Client: The target is a CBS domain-containing protein: MATETSSLAMPSLTERTARDAMHSRFIAVDGFVTVAEGLALLRQRQASVIIINRRNEQDELGIVLPSDIAKKVLSPSRPPERVNLYEIMTKPVVSVRPEMNIRYCARLFEQFGLSLAPVVDTNHHVIGIVDYHHLILDWLSASQTTHP

The starting minibinder is: MDEDFDVPEATPKEVAELLSKIKNAKPEDRITFDFKVSEKDDHLYVIIEVYKDGKLIAKGLVNTDKNPEGRKAIKEFLKEFSGGQMKN

Backbone model:
Amino acid sequence: MATETSSLAMPSLTERTARDAMHSRFIAVDGFVTVAEGLALLRQRQASVIIINRRNEQDELGIVLPSDIAKKVLSPSRPPERVNLYEIMTKPVVSVRPEMNIRYCARLFEQFGLSLAPVVDTNHHVIGIVDYHHLILDWLSASQTTHP
Amino acid sequence: MDEDFDVPEATPKEVAELLSKIKNAKPEDRITFDFKVSEKDDHLYVIIEVYKDGKLIAKGLVNTDKNPEGRKAIKEFLKEFSGGQMKN
């Protein structure tokens, strides 16, 4: 009888998804919020990702990361109270659906060199963020529940 | 659900043309776009959808596991437009 040792070490056949692995350490704000205001909200919410809301149904989500603020505001010594988030945001944002299996999230990140992606539902709401760290933590958790 | 896969896979040339159309769009064109990610038969796909006034006007289906030229074109496009998400 063939051993299933490799299957015990692999992610379980459970359907672990972006919804399972995502975290909620983000804020979602209007693009006319200033960098200073965004930083205060990040501190208040203990968050690290800023999502910029669509202006209307014909618009796309935007994202601002601490590295964007460091590169585009801190480094050039711009006053953060005079810079709006829309001025430094990245858009469009590559996002994943909540139902996407975590192995495909990891493959997406590898293929495109991504560090994270928002999890976006069918109503275009960001419900979480996935990144390599949380993908692996969820995978570890699922692997422990499938012990022989 | 199956609407992600209701078109033939785009050739690398078709991918490049679609991305160029998005890149060259002006605000007054009222063009928006979405990059959806999906999977089928253990392959990862990127679906590029282009909308005008909220109505789908173009769609590109790209198997990013088996179409390295299409994947490269998308990756280069994302470097220009989504650099914040990318590792550098």

Consultant: All structures and outcomes here are computed predictions, not measurements.

Client: The first round swaps binder Phe35 to Leu, Asp65 to Glu and Leu78 to Val. On the target, Asp65 holds Arg107 and Gln111, while Leu78 touches Val94 and Phe112.

Consultant: Predicted binding is weaker, so the starting design stays the current lead. Glu65 loses target Gln111, and the shorter Val78 misses target Phe112; either may matter.

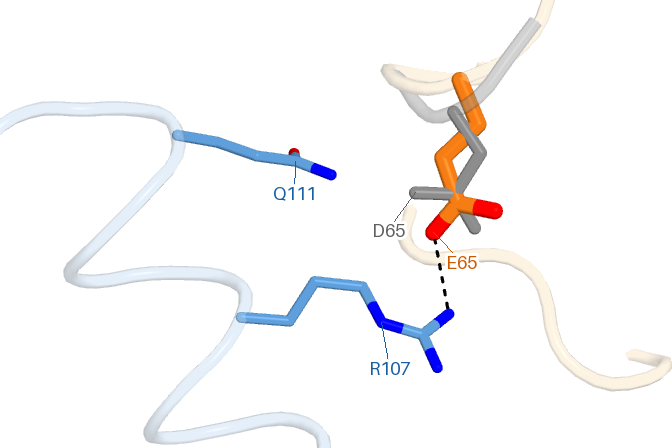
Binder Asp65 to Glu, old side chain gray and new orange, with target Arg107 and Gln111 in blue. Throughout, dashed lines are the polar contacts of just the one model drawn; the description keeps to bonds found in a majority of the models.

Client: What about Asp34 to His, Ser38 to Asp and Gly84 to Ser? Ser38 hydrogen-bonds to target Arg97, and Gly84's backbone to target Thr90.

Consultant: A predicted gain, and all three carry forward. His34 bonds to target Glu60, Asp38 forms a salt bridge with Arg97, and Ser84 meets target Leu65 and Thr90. Any of these could contribute.

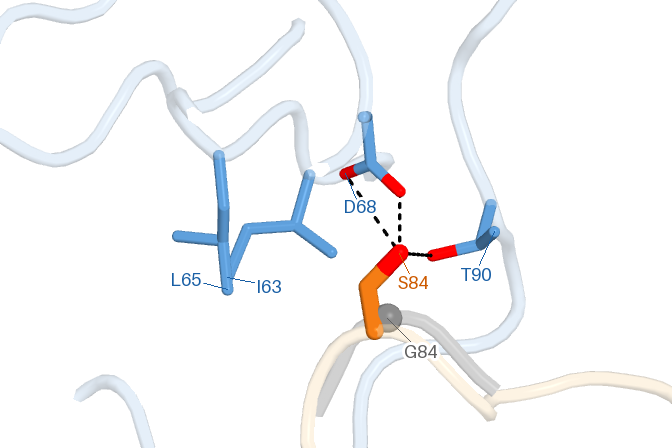
Binder Gly84 to Ser, with target Leu65, Asp68 and Thr90.

Client: Next come Ile22 to Tyr, Phe33 to Ile and His43 to Ser. Phe33 rests on target Pro92; His43 grazes target Tyr104 and Arg107.

Consultant: They are predicted to be harmless, but aren't kept. Ile33 trades Pro92 for a backbone bond to target Glu60, and Tyr22 makes no lasting contact.

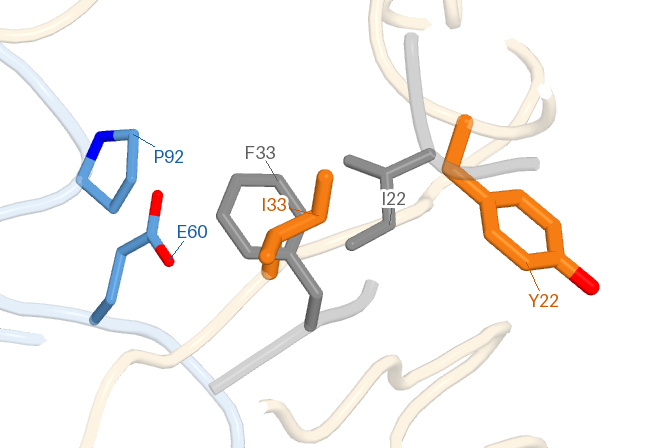
Binder Phe33 to Ile and Ile22 to Tyr, with target Glu60 and Pro92.

Client: And His34 to Asp, Asp38 to Ser and Glu39 to Asn? The old residues engage target Glu60, Arg97 and Tyr104.

Consultant: The prediction is level, and the current lead stays. Their Glu60 bond and Arg97 salt bridges vanish, hinting that Ser84 mattered more earlier, though Asn39 could be compensating.

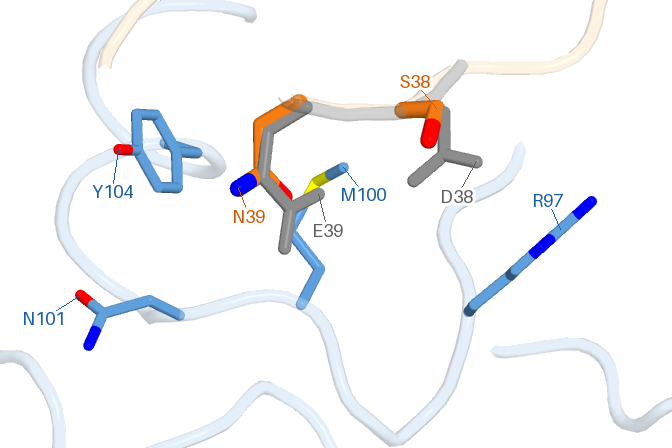
Binder Glu39 to Asn and Asp38 to Ser, with target Arg97 and Tyr104.

Client: How about Leu19 to Glu, His34 to Asp and Ser84 to Tyr? His34 bonds to target Glu60, Ser84 to target Thr90.

Consultant: This comes out behind in the prediction. Tyr84 lies against target Ile63, Leu65 and Thr90 without serine's hydrogen bond. Asp34 was tolerated before, so I suspect the ring, or Glu19 unsettling the binder's first helix.

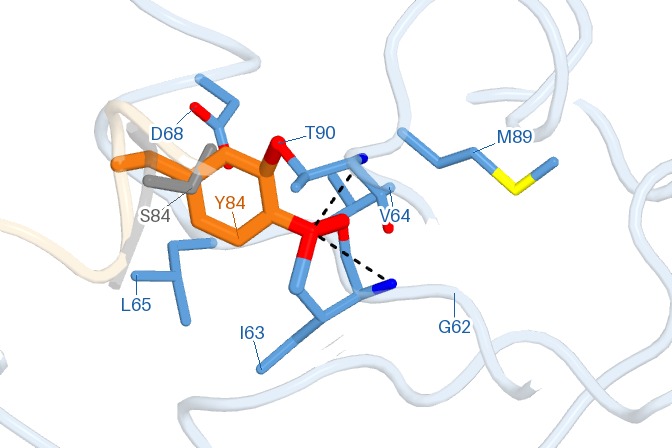
Binder Ser84 to Tyr, with target Ile63, Leu65 and Thr90.

Client: Then Phe33 to Glu, Asp42 to Glu and Leu44 to Thr? On the target, Phe33 touches Pro92, Asp42 holds Tyr104 and Arg107, and Leu44 meets Arg107 and Leu108.

Consultant: A predicted loss. Glu42 drops the Arg107 salt bridge and Tyr104 bond, while Thr44 leaves Leu108. Its new bond to target Gln111 apparently cannot compensate.

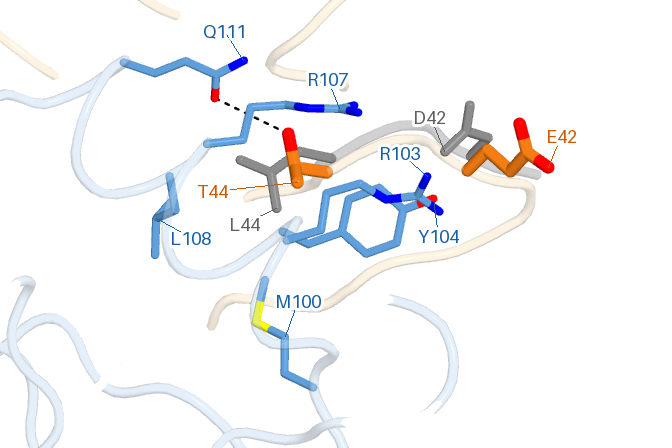
Binder Leu44 to Thr and Asp42 to Glu, with target Tyr104, Arg107 and Gln111.

Client: What of Ile22 to Tyr, Val37 to Ala and Lys87 to Arg? Val37 touches target Met100 and Leu108; Lys87, in the tail, meets target Gly113, Ser115 and Tyr132.

Consultant: The set is predicted to be helpful and joins the current lead. Ala37 pairs backbones with target Ser95, perhaps because a smaller side chain lets the strand approach. Arg87, rich in hydrogen-bond donors, bonds to Tyr132 and the backbone of target Phe109 and Leu114. Neither effect is isolated.

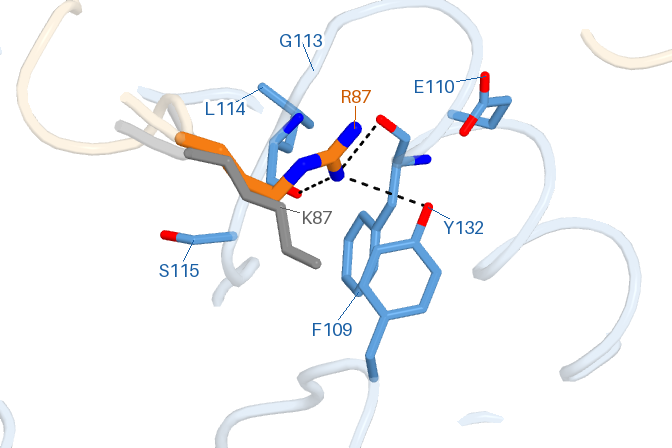
Binder Lys87 to Arg, with target Phe109, Leu114 and Tyr132.

Client: Now Leu44 to Met, Thr64 to Val and Met86 to Leu. On the target, Leu44 touches Tyr104, Arg107 and Leu108, Thr64 bonds to Gln111, and Met86 skims residues 112–115.

Consultant: Predicted binding is much weaker. Val64 lacks the hydroxyl for Gln111, and Met44 reaches more of the target helix but may crowd it.

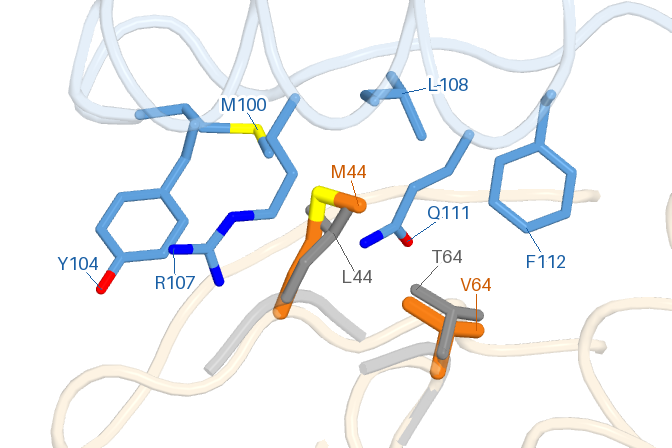
Binder Leu44 to Met and Thr64 to Val, with target Leu108, Gln111 and Phe112.

Client: And Phe33 to Arg, Phe35 to Tyr and Arg87 to Phe? Both phenylalanines touch target Pro92, and Arg87 bonds around target Gly113.

Consultant: Inferior by the score. Arg33 exchanges Pro92 for a salt bridge with target Glu60, and Tyr35 keeps the same contacts. Phe87 loses even the backbone bond to Gly113, a plausible cost.

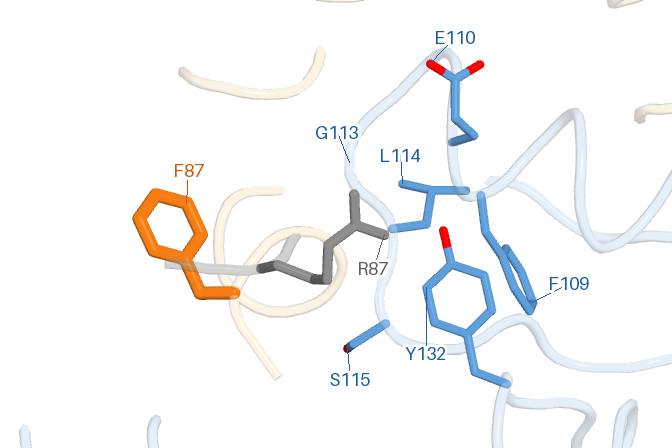
Binder Arg87 to Phe, with target Gly113, Ser115 and Tyr132.

Client: What about Lys75 to Arg, Phe81 to Tyr and Arg87 to Asn? On the target, Lys75 touches Phe112, Phe81 brushes Pro92, and Arg87's partners include Phe109 and Tyr132.

Consultant: Together they are predicted to be harmful. Arg75 and Tyr81 touch Phe112 and Pro92 respectively, but the shorter Asn87 misses Phe109 and Tyr132. Which swap is responsible is unclear.

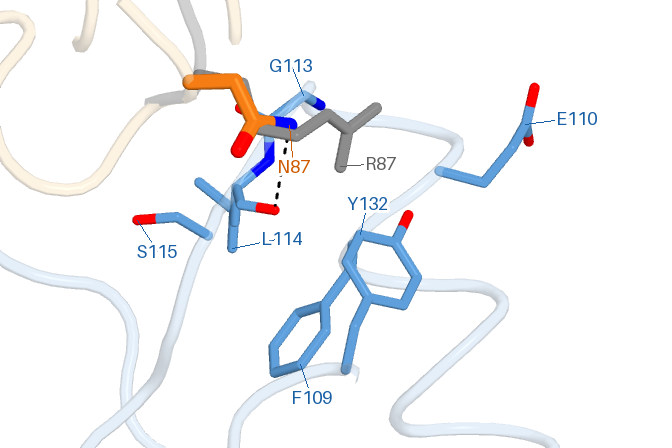
Binder Arg87 to Asn, with target Phe109, Gly113 and Tyr132.

Client: Next, Asp65 to Leu, Leu78 to Tyr and Met86 to Tyr. Asp65 holds target Arg107 and Gln111; Leu78 covers target Val94 and Phe112, which Met86 grazes.

Consultant: A large predicted loss. Leu65 cannot make those polar bonds, and Tyr78 shifts from Phe112 toward target Pro92. Both probably loosen the hold on the target helix.

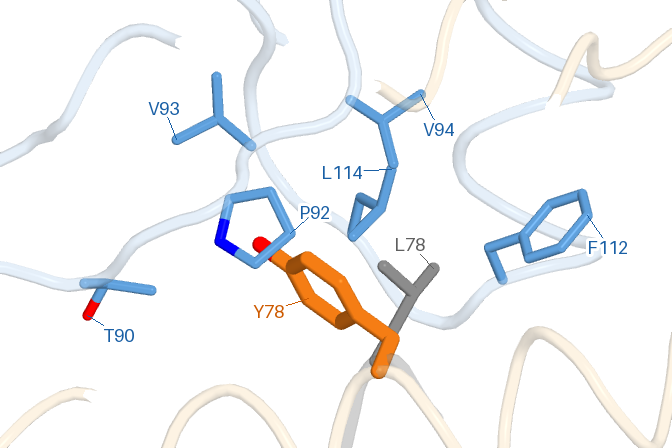
Binder Leu78 to Tyr, with target Pro92, Val94 and Phe112.

Client: How do Phe35 to Gln, Asp38 to Pro and Arg71 to Leu fare? On the target, Phe35 meets Pro92, Val94 and Ser95, Asp38 pairs with Arg97, and Arg71 touches Gln111 and Phe112.

Consultant: They come out far behind in the prediction. Leu71 keeps both partners, but Gln35 moves to target Met100 and Leu108, and Pro38 disengages. The first strand seems to slip, perhaps because the ring is gone and proline suits strands poorly.

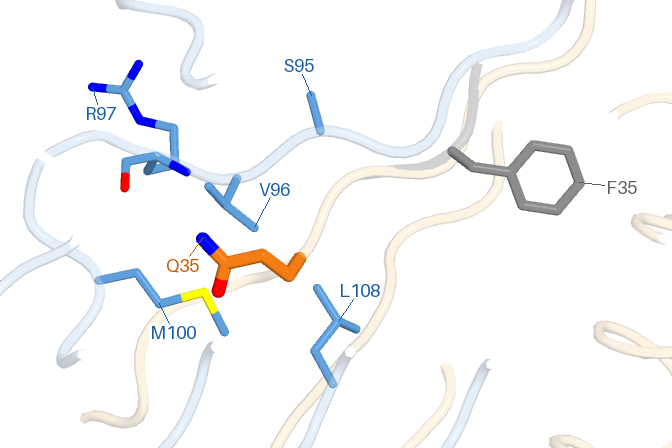
Binder Phe35 to Gln, the old binder overlaid on the new pose, with target Ser95, Met100 and Leu108.

Client: And Phe33 to Ile, Glu39 to Asn and Met86 to Leu? On the target, Phe33 meets Glu60 and Pro92, Glu39 meets Asn101 and Tyr104, and Met86 skims residues 112–115.

Consultant: Predicted binding is stronger, making this the current lead. The swapped positions keep their contacts, which leaves the cause uncertain. Binder Ala37 adds a backbone bond to target Arg97, so the strand may sit better.

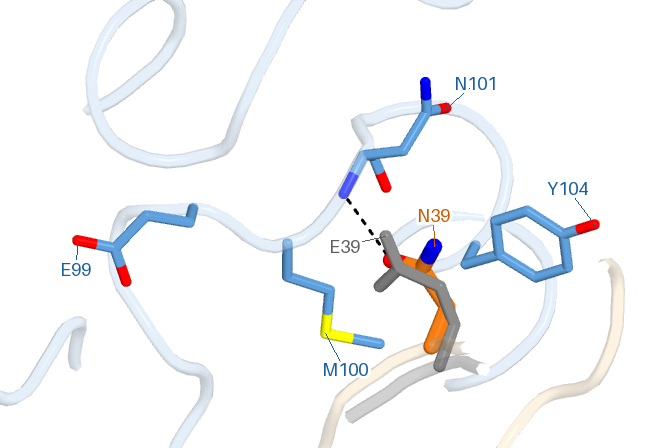
Binder Glu39 to Asn, with target Asn101 and Tyr104.

Client: Then Ile33 to Lys, Asn39 to Val and Leu44 to Trp? Their target partners include Pro92, Asn101 and Leu108, respectively.

Consultant: Far inferior by the score. Lys33 leaves Pro92, and Val39 loses the Asn101 bond. Trp44 spreads onto target Gln111 and Phe112, and its bulk may be why binder Thr64 and Asp65 stop bonding to Gln111.

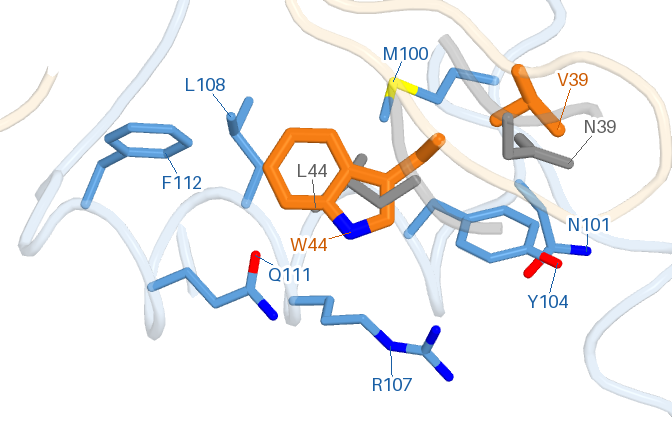
Binder Leu44 to Trp and Asn39 to Val, with target Asn101, Gln111 and Phe112.

Client: What of Thr32 to Lys, Lys36 to Leu and Arg87 to Val? On the target, Thr32 meets Gln58 and Glu60, Lys36 sits near like-charged Arg97, and Arg87 bonds around Gly113.

Consultant: Predicted binding is about unchanged, so the current lead stands. Val87 keeps the Gly113 backbone bond but lacks arginine's others. Lys32's salt bridge with target Asp59 and relief of repulsion by Leu36 may offset that, or those bonds may be dispensable.

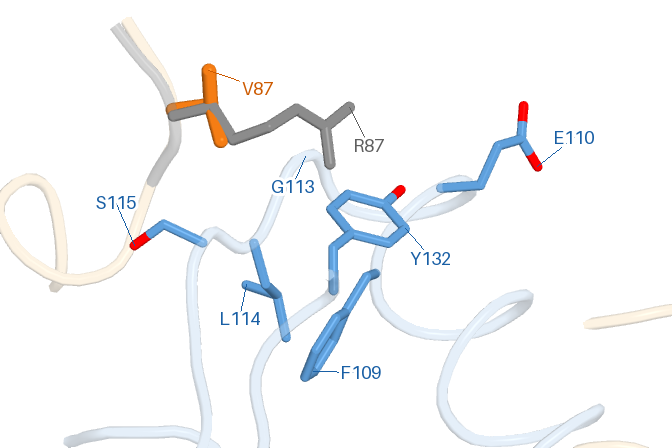
Binder Arg87 to Val, with target Gly113 and Ser115.

Client: And Phe35 to Trp, Ile74 to Phe and Arg87 to Val? On the target, Phe35 covers Pro92 and Val94, Ile74 touches Phe112, and Arg87 bonds as before.

Consultant: This is predicted to be very harmful. The larger rings keep the same partners, but binder Ala37 loses its bond to target Arg97. Since Val87 was tolerated in other company, crowding is a likely contributor.

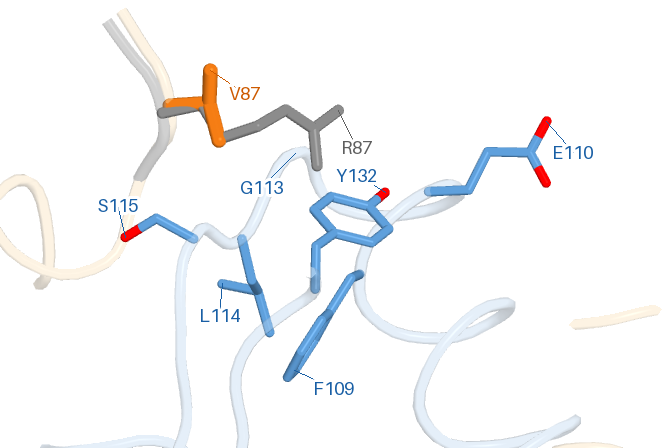
Binder Arg87 to Val, with target Gly113, Ser115 and Tyr132.

Client: Which design is best overall?

Consultant: The one from round thirteen, far ahead of the start in the prediction. It carries Tyr22, Ile33, His34, Ala37, Asp38, Asn39, Ser84, Leu86 and Arg87: MDEDFDVPEATPKEVAELLSKYKNAKPEDRITIHFKADNKDDHLYVIIEVYKDGKLIAKGLVNTDKNPEGRKAIKEFLKEFSGSQLRN

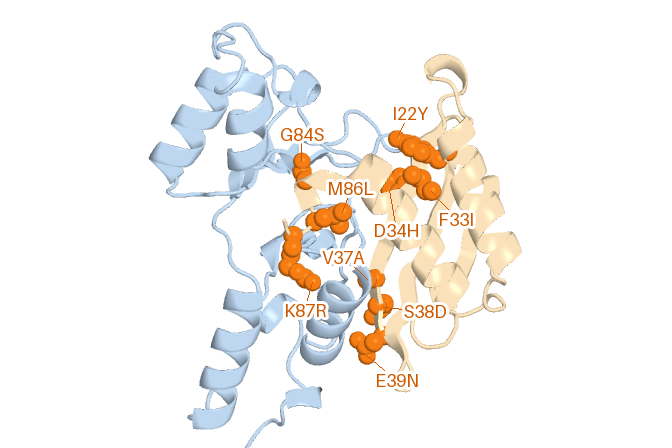
The final complex, target pale blue and binder pale orange, with changed side chains as orange spheres.

Client: What does this target want from a binder?

Consultant: The predictions favor a binder strand pairing with the backbone of target Ser95 and Arg97, with hydrophobic Ile33 and Phe35, small Ala37 and polar Asn39. Against the target helix, they favor medium-sized Leu44, Ile74 and Leu78 to cover target Leu108 and Phe112, and polar Thr64 and Asp65 for target Gln111 and Arg107. Near the binder's end, Ser84 bonds to target Thr90, while Gln85, never varied, and Arg87 bond to the target's backbone.

The swaps came in groups, so individual preferences are inferences. Still, the predictions argue against larger rings at binder positions 35, 44, 74, 78 and 84, proline in the pairing strand, and nonpolar residues at 64 and 65.